# Fitting a minibinder to a GreA/GreB elongation factor

This site on the GreA/GreB family elongation factor from Sediminispirochaeta mixes nonpolar side chains on helices and strands with charged and polar groups in loops. A binder has to cover the greasy parts without burying polar groups that lack a partner. The starting design is a helical minibinder of 76 residues.

Target sequence: MTEKRIVLSRREYEKLWNIIEAMRSSNRLREPYLRHLYDELQAAVVLDEGVLPAGTVTLYAEVAYTNLSTGSRHQASIVFPADQNHDEKRYSIFTPLGAALIGESEHNRTICYAPAGDIPLRIDAITPPVH

Starting binder sequence: NSELEAWVHPSPEEIAAVVRALLKEGNPERALRYARRAMRWYREEREEEGEELEEEEERVFSEAFEIISEAIRRSR

The predicted pose of the binder on its target:
Amino acid sequence: MTEKRIVLSRREYEKLWNIIEAMRSSNRLREPYLRHLYDELQAAVVLDEGVLPAGTVTLYAEVAYTNLSTGSRHQASIVFPADQNHDEKRYSIFTPLGAALIGESEHNRTICYAPAGDIPLRIDAITPPVH
Amino acid sequence: NSELEAWVHPSPEEIAAVVRALLKEGNPERALRYARRAMRWYREEREEEGEELEEEEERVFSEAFEIISEAIRRSR
Repeated sequence: MTEKRIVLSRREYEKLWNIIEAMRSSNRLREPYLRHLYDELQAAVVLDEGVLPAGTVTLYAEVAYTNLSTGSRHQASIVFPADQNHDEKRYSIFTPLGAALIGESEHNRTICYAPAGDIPLRIDAITPPVH
Repeated sequence: NSELEAWVHPSPEEIAAVVRALLKEGNPERALRYARRAMRWYREEREEEGEELEEEEERVFSEAFEIISEAIRRSR
């Protein structure tokens, strides 16, 4: 099992940090998944010119995952909030699912801290963004 | 929707924060498009659950639209 670590370009980091810091300073980090994400973004690896690691969930990668409570299989991409599109299964990093998946390695298990309770997930496959 | 409904829709707090960030970037038209899409999705999910938005949730949405409208007016 590989330790979770969010990896971002500098531009991505600055944009996400502006959003989550605004939530924190407005006392709007009430949900556990947002508090966990805040801590993880503080420890993010920021790459100015490096290559993003293969096998790790980065923004806009396609992720296949399994809900271990039900056995159901799903696909999603984790994106900036403004690019969220339910019909295309693109979900904001600032959702319970986005926070759970971002930075996880292929085959790792993670916990989605959903409002109705914790849901164990497994990362089955990661496909880098196309074009 | 499927089992993902509770895990994937933005909270009113996230929607408001994203709107403010987009306005801070000087992009009020993008903030409007995002807000309309995100708020519609949130309302649809609540409707599917047989629930109406709470008064505080409506206030958060109304305030976000007000600041977007003001920003658009200033940019014209």

Every structure here, and every gain, loss or lack of change, is a computational estimate rather than a measurement. Each variant makes replacements in the running best binder, initially the starting design.

## Trp7Leu

Trp7, in binder helix 1, lies against target Cys112, Ile119 and Leu121 and shares a backbone hydrogen bond with Leu97. Leucine leaves predicted binding about the same. It keeps these contacts except Leu121, suggesting that the large ring is dispensable. The starting design remains the running best.

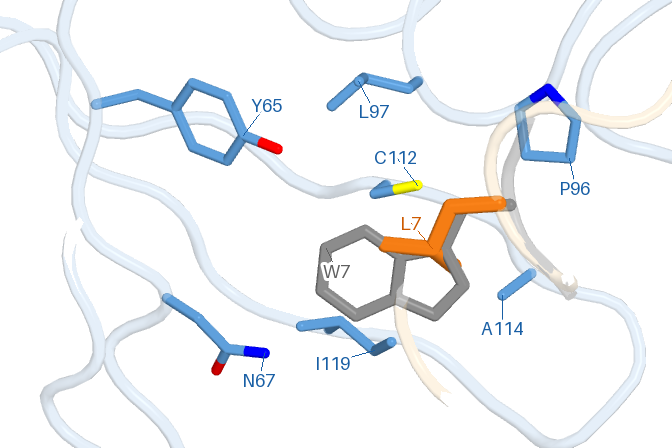
Trp7Leu near target Leu97, Cys112 and Ile119, with the old side chain gray, the new one orange and target residues blue. Dashes in these pictures mark polar contacts in a single prediction; some don't hold up in repeat predictions, and the text doesn't count them.

## Ala6Arg + His9Arg

Binder Ala6, in helix 1, grazes target Pro96 and Pro115, while binder His9, in the following loop, grazes target Thr95. The pair is computed to be neutral and is not kept. Both arginines only skim the target, which probably explains the indifference.

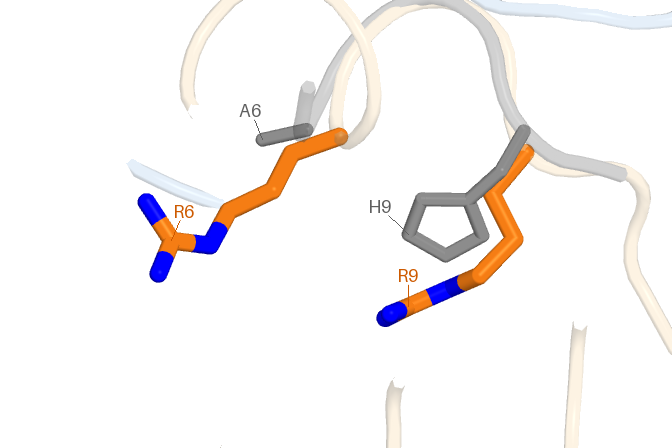
Ala6Arg + His9Arg, with no target residue near enough to draw.

## Trp7Leu + Ala17Pro

The replacement of Trp7, beside target Ile119, returns with one at binder Ala17, which touches target Met23 from helix 2. Together they are predicted to strengthen binding greatly, giving a new running best.

Pro17 meets target Ala22 as well as Met23, and binder Glu25 gains a salt bridge to target Lys15. Since Trp7Leu alone is neutral, the proline probably drives the gain, perhaps by fitting its compact ring against the target helix.

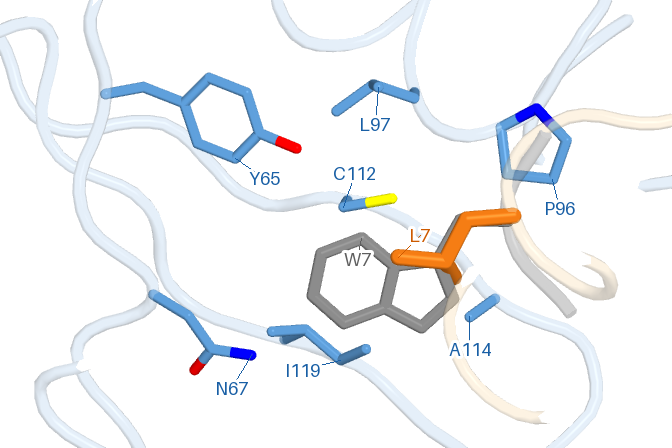
Trp7Leu among target Leu97, Cys112 and Ile119.

## Ala6Leu + Leu7Tyr

Binder Ala6 sits at the interface edge, while Leu7 touches target Ile119 and bonds to the Leu97 backbone. This variant is computed to be unfavorable and is dropped. Leu6 finds no lasting partner, and Tyr7 loses both the packing and the hydrogen bond, a plausible cause.

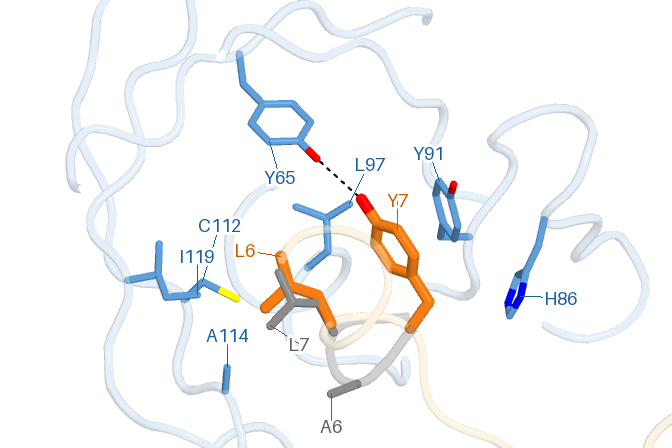
Ala6Leu + Leu7Tyr near target Tyr91, Leu97 and Ile119.

## Val8Leu + Glu25Ile

Val8, in binder helix 1, nestles among target His86, Tyr91 and Leu97, and binder Glu25 pairs with target Lys15. Replacing both is predicted to weaken binding sharply, leaving no reliably placed complex. Crowding at position 8 or the missing salt bridge could be responsible.

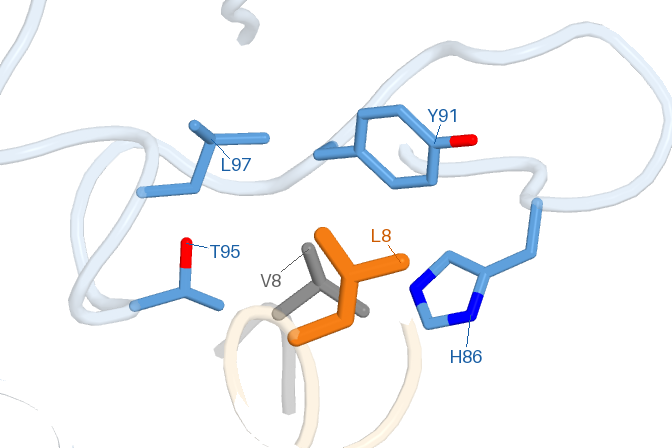
Val8Leu beside target His86, Tyr91 and Leu97.

## Ala6Phe + Pro17Trp

Aromatic rings replace binder Ala6, at the periphery, and Pro17, which rests on target Ala22 and Met23. The computed effect is strongly unfavorable, and the binder's placement becomes uncertain. Tryptophan may be too bulky against the target helix, although Phe6 could contribute.

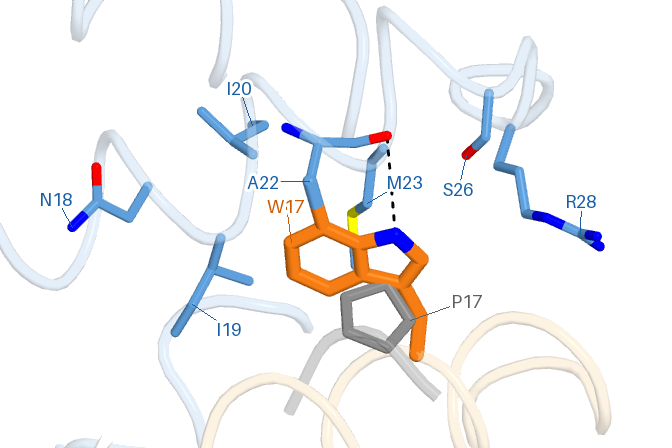
Pro17Trp with target Ile19, Ala22 and Met23.

## Leu7Val + Tyr34Phe

Binder Leu7 contacts target Leu97 and Ile119, while Tyr34, in binder helix 3, covers target Pro81 and Ala82. Predicted binding weakens greatly, with no dependable arrangement to inspect. Valine's shorter reach and the loss of the tyrosine hydroxyl are both possible causes.

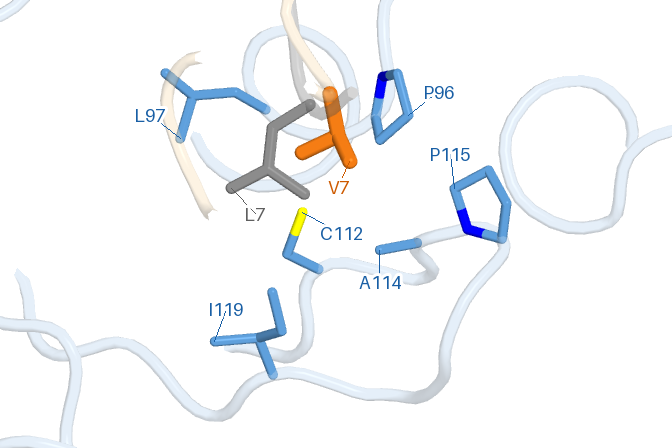
Leu7Val near target Leu97, Cys112 and Ile119.

## Pro10Asp + Arg30Asn

Binder loop residue Pro10 brushes target Gln84, Phe94 and Thr95. Binder Arg30, in helix 3, touches target Ala82 and forms a salt bridge with Asp83. The variant is computed to be highly unfavorable, and its docking is unresolved. A looser loop or the lost charge pair might explain this.

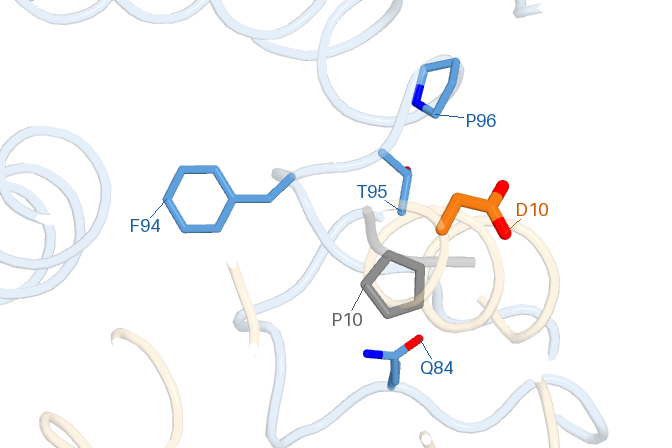
Pro10Asp with target Gln84, Phe94 and Thr95.

## Trp41Tyr

In binder helix 3, Trp41 leans on target Gln84 and His86. Tyrosine is predicted to strengthen binding and joins the running best. It retains both contacts and adds a hydrogen bond to the His86 backbone, so its hydroxyl probably supplies the benefit.

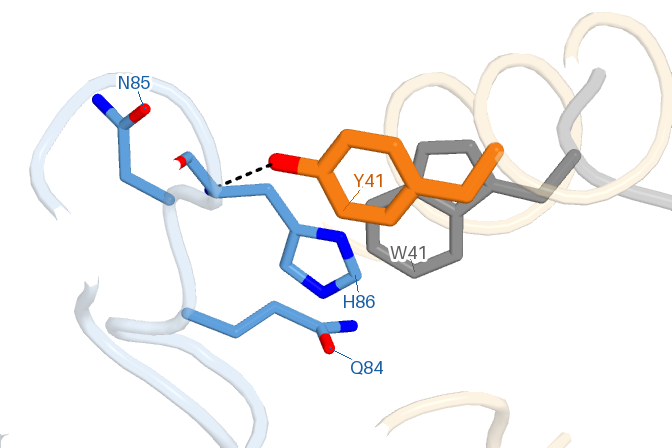
Trp41Tyr beside target Gln84, Asn85 and His86.

## Leu7Phe

Binder Leu7 still engages target Ile119 and the Leu97 backbone. Phenylalanine is computed to be unfavorable. Like tyrosine earlier, it loses both interactions. Tryptophan maintains them in the starting design, so shape or context seems more likely to matter than size alone.

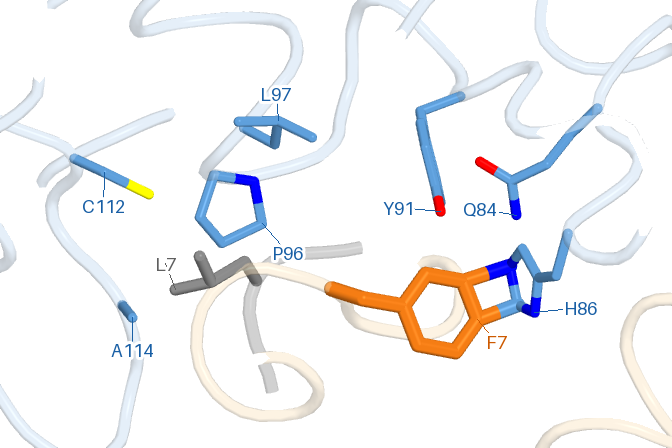
Leu7Phe near target Pro96, Leu97 and Cys112.

## Val18Tyr

Val18, in binder helix 2, sits against target Ile19 and Pro81. Its replacement is predicted to weaken binding substantially. Tyr18 additionally reaches target Phe80 and Ala82, but binder Leu22 loses its contact with Ala82 and binder Tyr41 loses its hydrogen bond. The ring appears to gain contacts by displacing its neighbors.

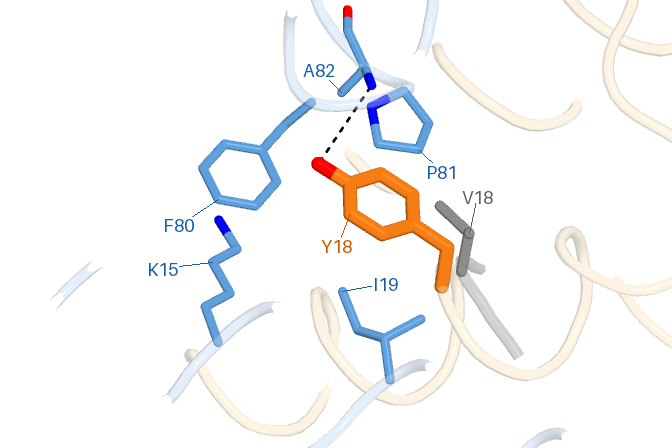
Val18Tyr among target Ile19, Phe80, Pro81 and Ala82.

## Glu13Asp + Ala21Phe

Along binder helix 2, Glu13 touches target Asn27 and Ala21 touches target Ile19. This combination is computed to be favorable and becomes the running best.

Asp13 contacts target Arg28 and forms a salt bridge with target Arg30. Phe21 spreads over target Lys15, Asn18, Ile19 and Phe80. Charge pairing and broader nonpolar burial could each help, and the variant does not separate them.

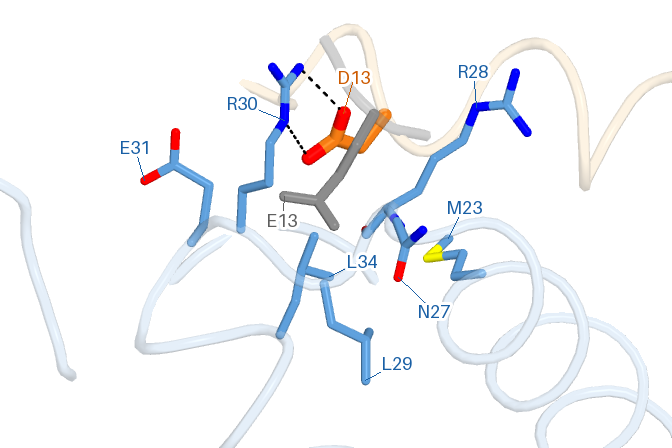
Glu13Asp with target Asn27, Arg28 and Arg30.

## Val8Pro

Binder Val8 packs among target His86, Tyr91 and Leu97. With proline there, binding is predicted to weaken severely, and no trustworthy complex emerges. Proline restricts the backbone and removes its amide hydrogen, which may distort the end of helix 1.

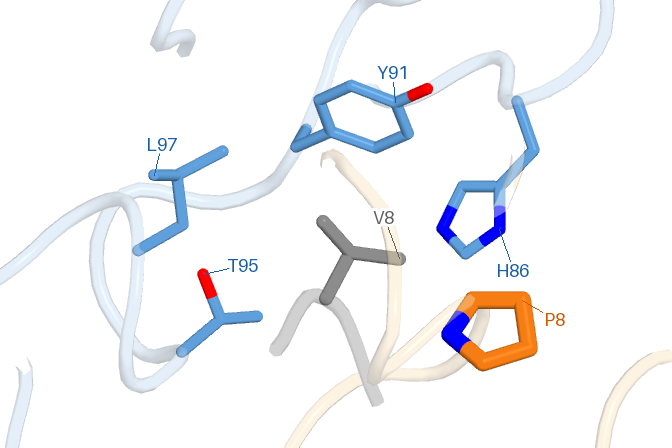
Val8Pro near target His86, Tyr91 and Leu97.

## Val8Thr + Arg30Lys

These replacements affect binder Val8, next to target His86, and binder Arg30, which contacts target Phe80, Ala82 and Asp83. The computed result is unfavorable. Lys30 preserves the salt bridge but loses Phe80, while Thr8 no longer packs against His86. Either loss could matter.

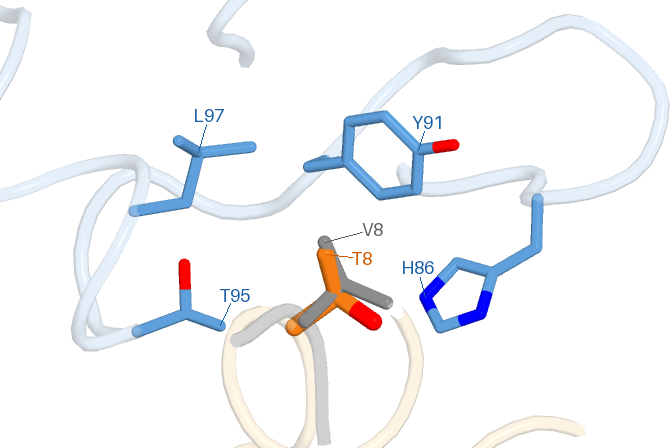
Val8Thr beside target His86, Tyr91 and Leu97.

## Leu7Asp + Tyr34Phe

Binder Leu7 now lies against target Cys112 and Ile119, and binder Tyr34 against target Pro81 and Ala82. The pair is predicted to weaken binding greatly, and the binder cannot be placed with confidence. A charge on a nonpolar patch is probably costly, but Tyr34Phe, shared with the earlier Leu7Val variant, may also be responsible.

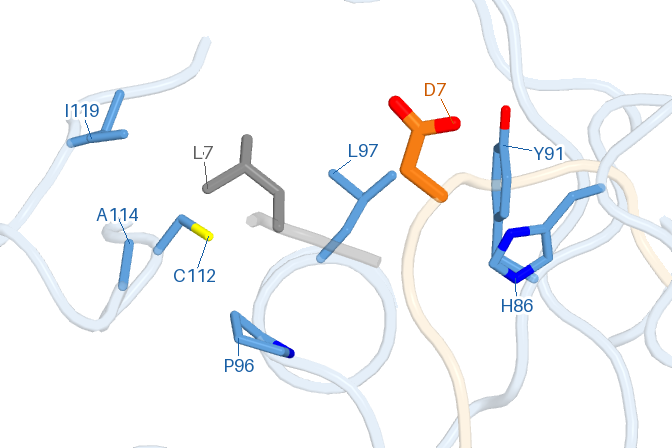
Leu7Asp with target Leu97, Cys112 and Ile119.

## Glu14Ser

Glu14, in binder helix 2, touches target Pro81 and Phe94 and hydrogen-bonds to Ser92. Serine is computed to be favorable and is carried into the running best.

Ser14 contacts target Met23 and Phe94. Nearby, binder Ser11 gains packing against target Leu34, a hydrogen bond to Glu31 and a backbone-to-backbone bond with Phe94. The smaller side chain may let the adjoining loop settle closer.

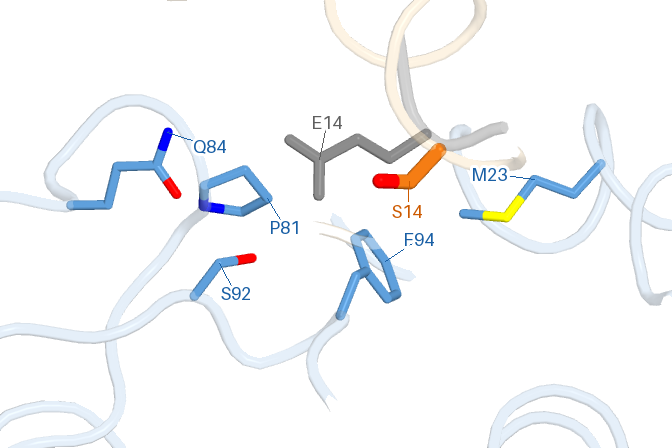
Glu14Ser among target Met23, Ser92 and Phe94.

## Val8Thr

Binder Val8 contacts target His86, Tyr91 and Leu97, now with a backbone hydrogen bond to His86 too. Threonine alone is predicted to weaken binding sharply. It adds a hydrogen bond to target Gln84 but again loses His86 packing, and binder Ser11 loses its hold on target Leu34 and Phe94. Because threonine resembles valine in shape, polarity is the likely problem.

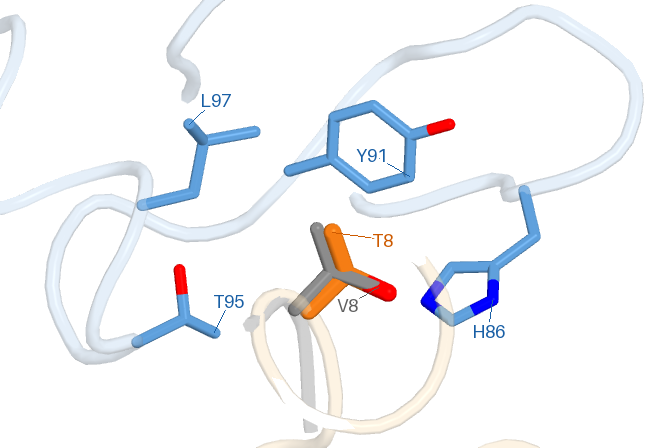
Val8Thr with target His86, Tyr91, Thr95 and Leu97.

## Trp7Leu + Glu13Asp + Glu14Ser + Ala17Pro + Ala21Phe + Trp41Tyr

The overall best design carries these replacements, which together are predicted to strengthen binding greatly over the start.

Final binder sequence: NSELEALVHPSPDSIAPVVRFLLKEGNPERALRYARRAMRYYREEREEEGEELEEEEERVFSEAFEIISEAIRRSR

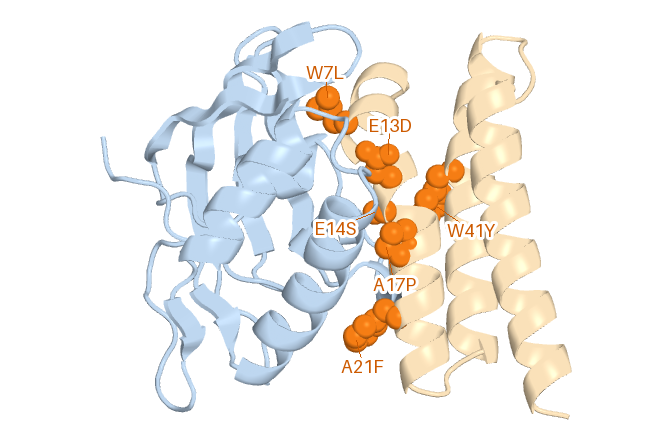
The whole final complex, with the target pale blue, the binder pale orange and side chains that differ from the start as orange spheres.

The predictions favor compact nonpolar side chains on the binder: Leu7 against target Cys112 and Ile119, with its backbone bonded to Leu97; Val8 among target His86, Tyr91 and Leu97; Pro17 on target Met23; and Val18 against target Ile19 and Pro81. They also favor a small serine at binder position 14 and a tyrosine at 41 that bonds to the target backbone. Binder Asp13 and Phe21 are supported as a pair, one facing target arginines and the other covering target Ile19 and Phe80. Keeping binder Arg30 opposite target Asp83, and binder Tyr34 on target Pro81, looks prudent, though neither is tested alone.

In the binder, the predictions disfavor threonine or proline at 8, phenylalanine at 7 and tyrosine at 18. Paired replacements also cast doubt on tyrosine, valine or aspartate at 7, leucine at 8 and a bulky aromatic ring at 17.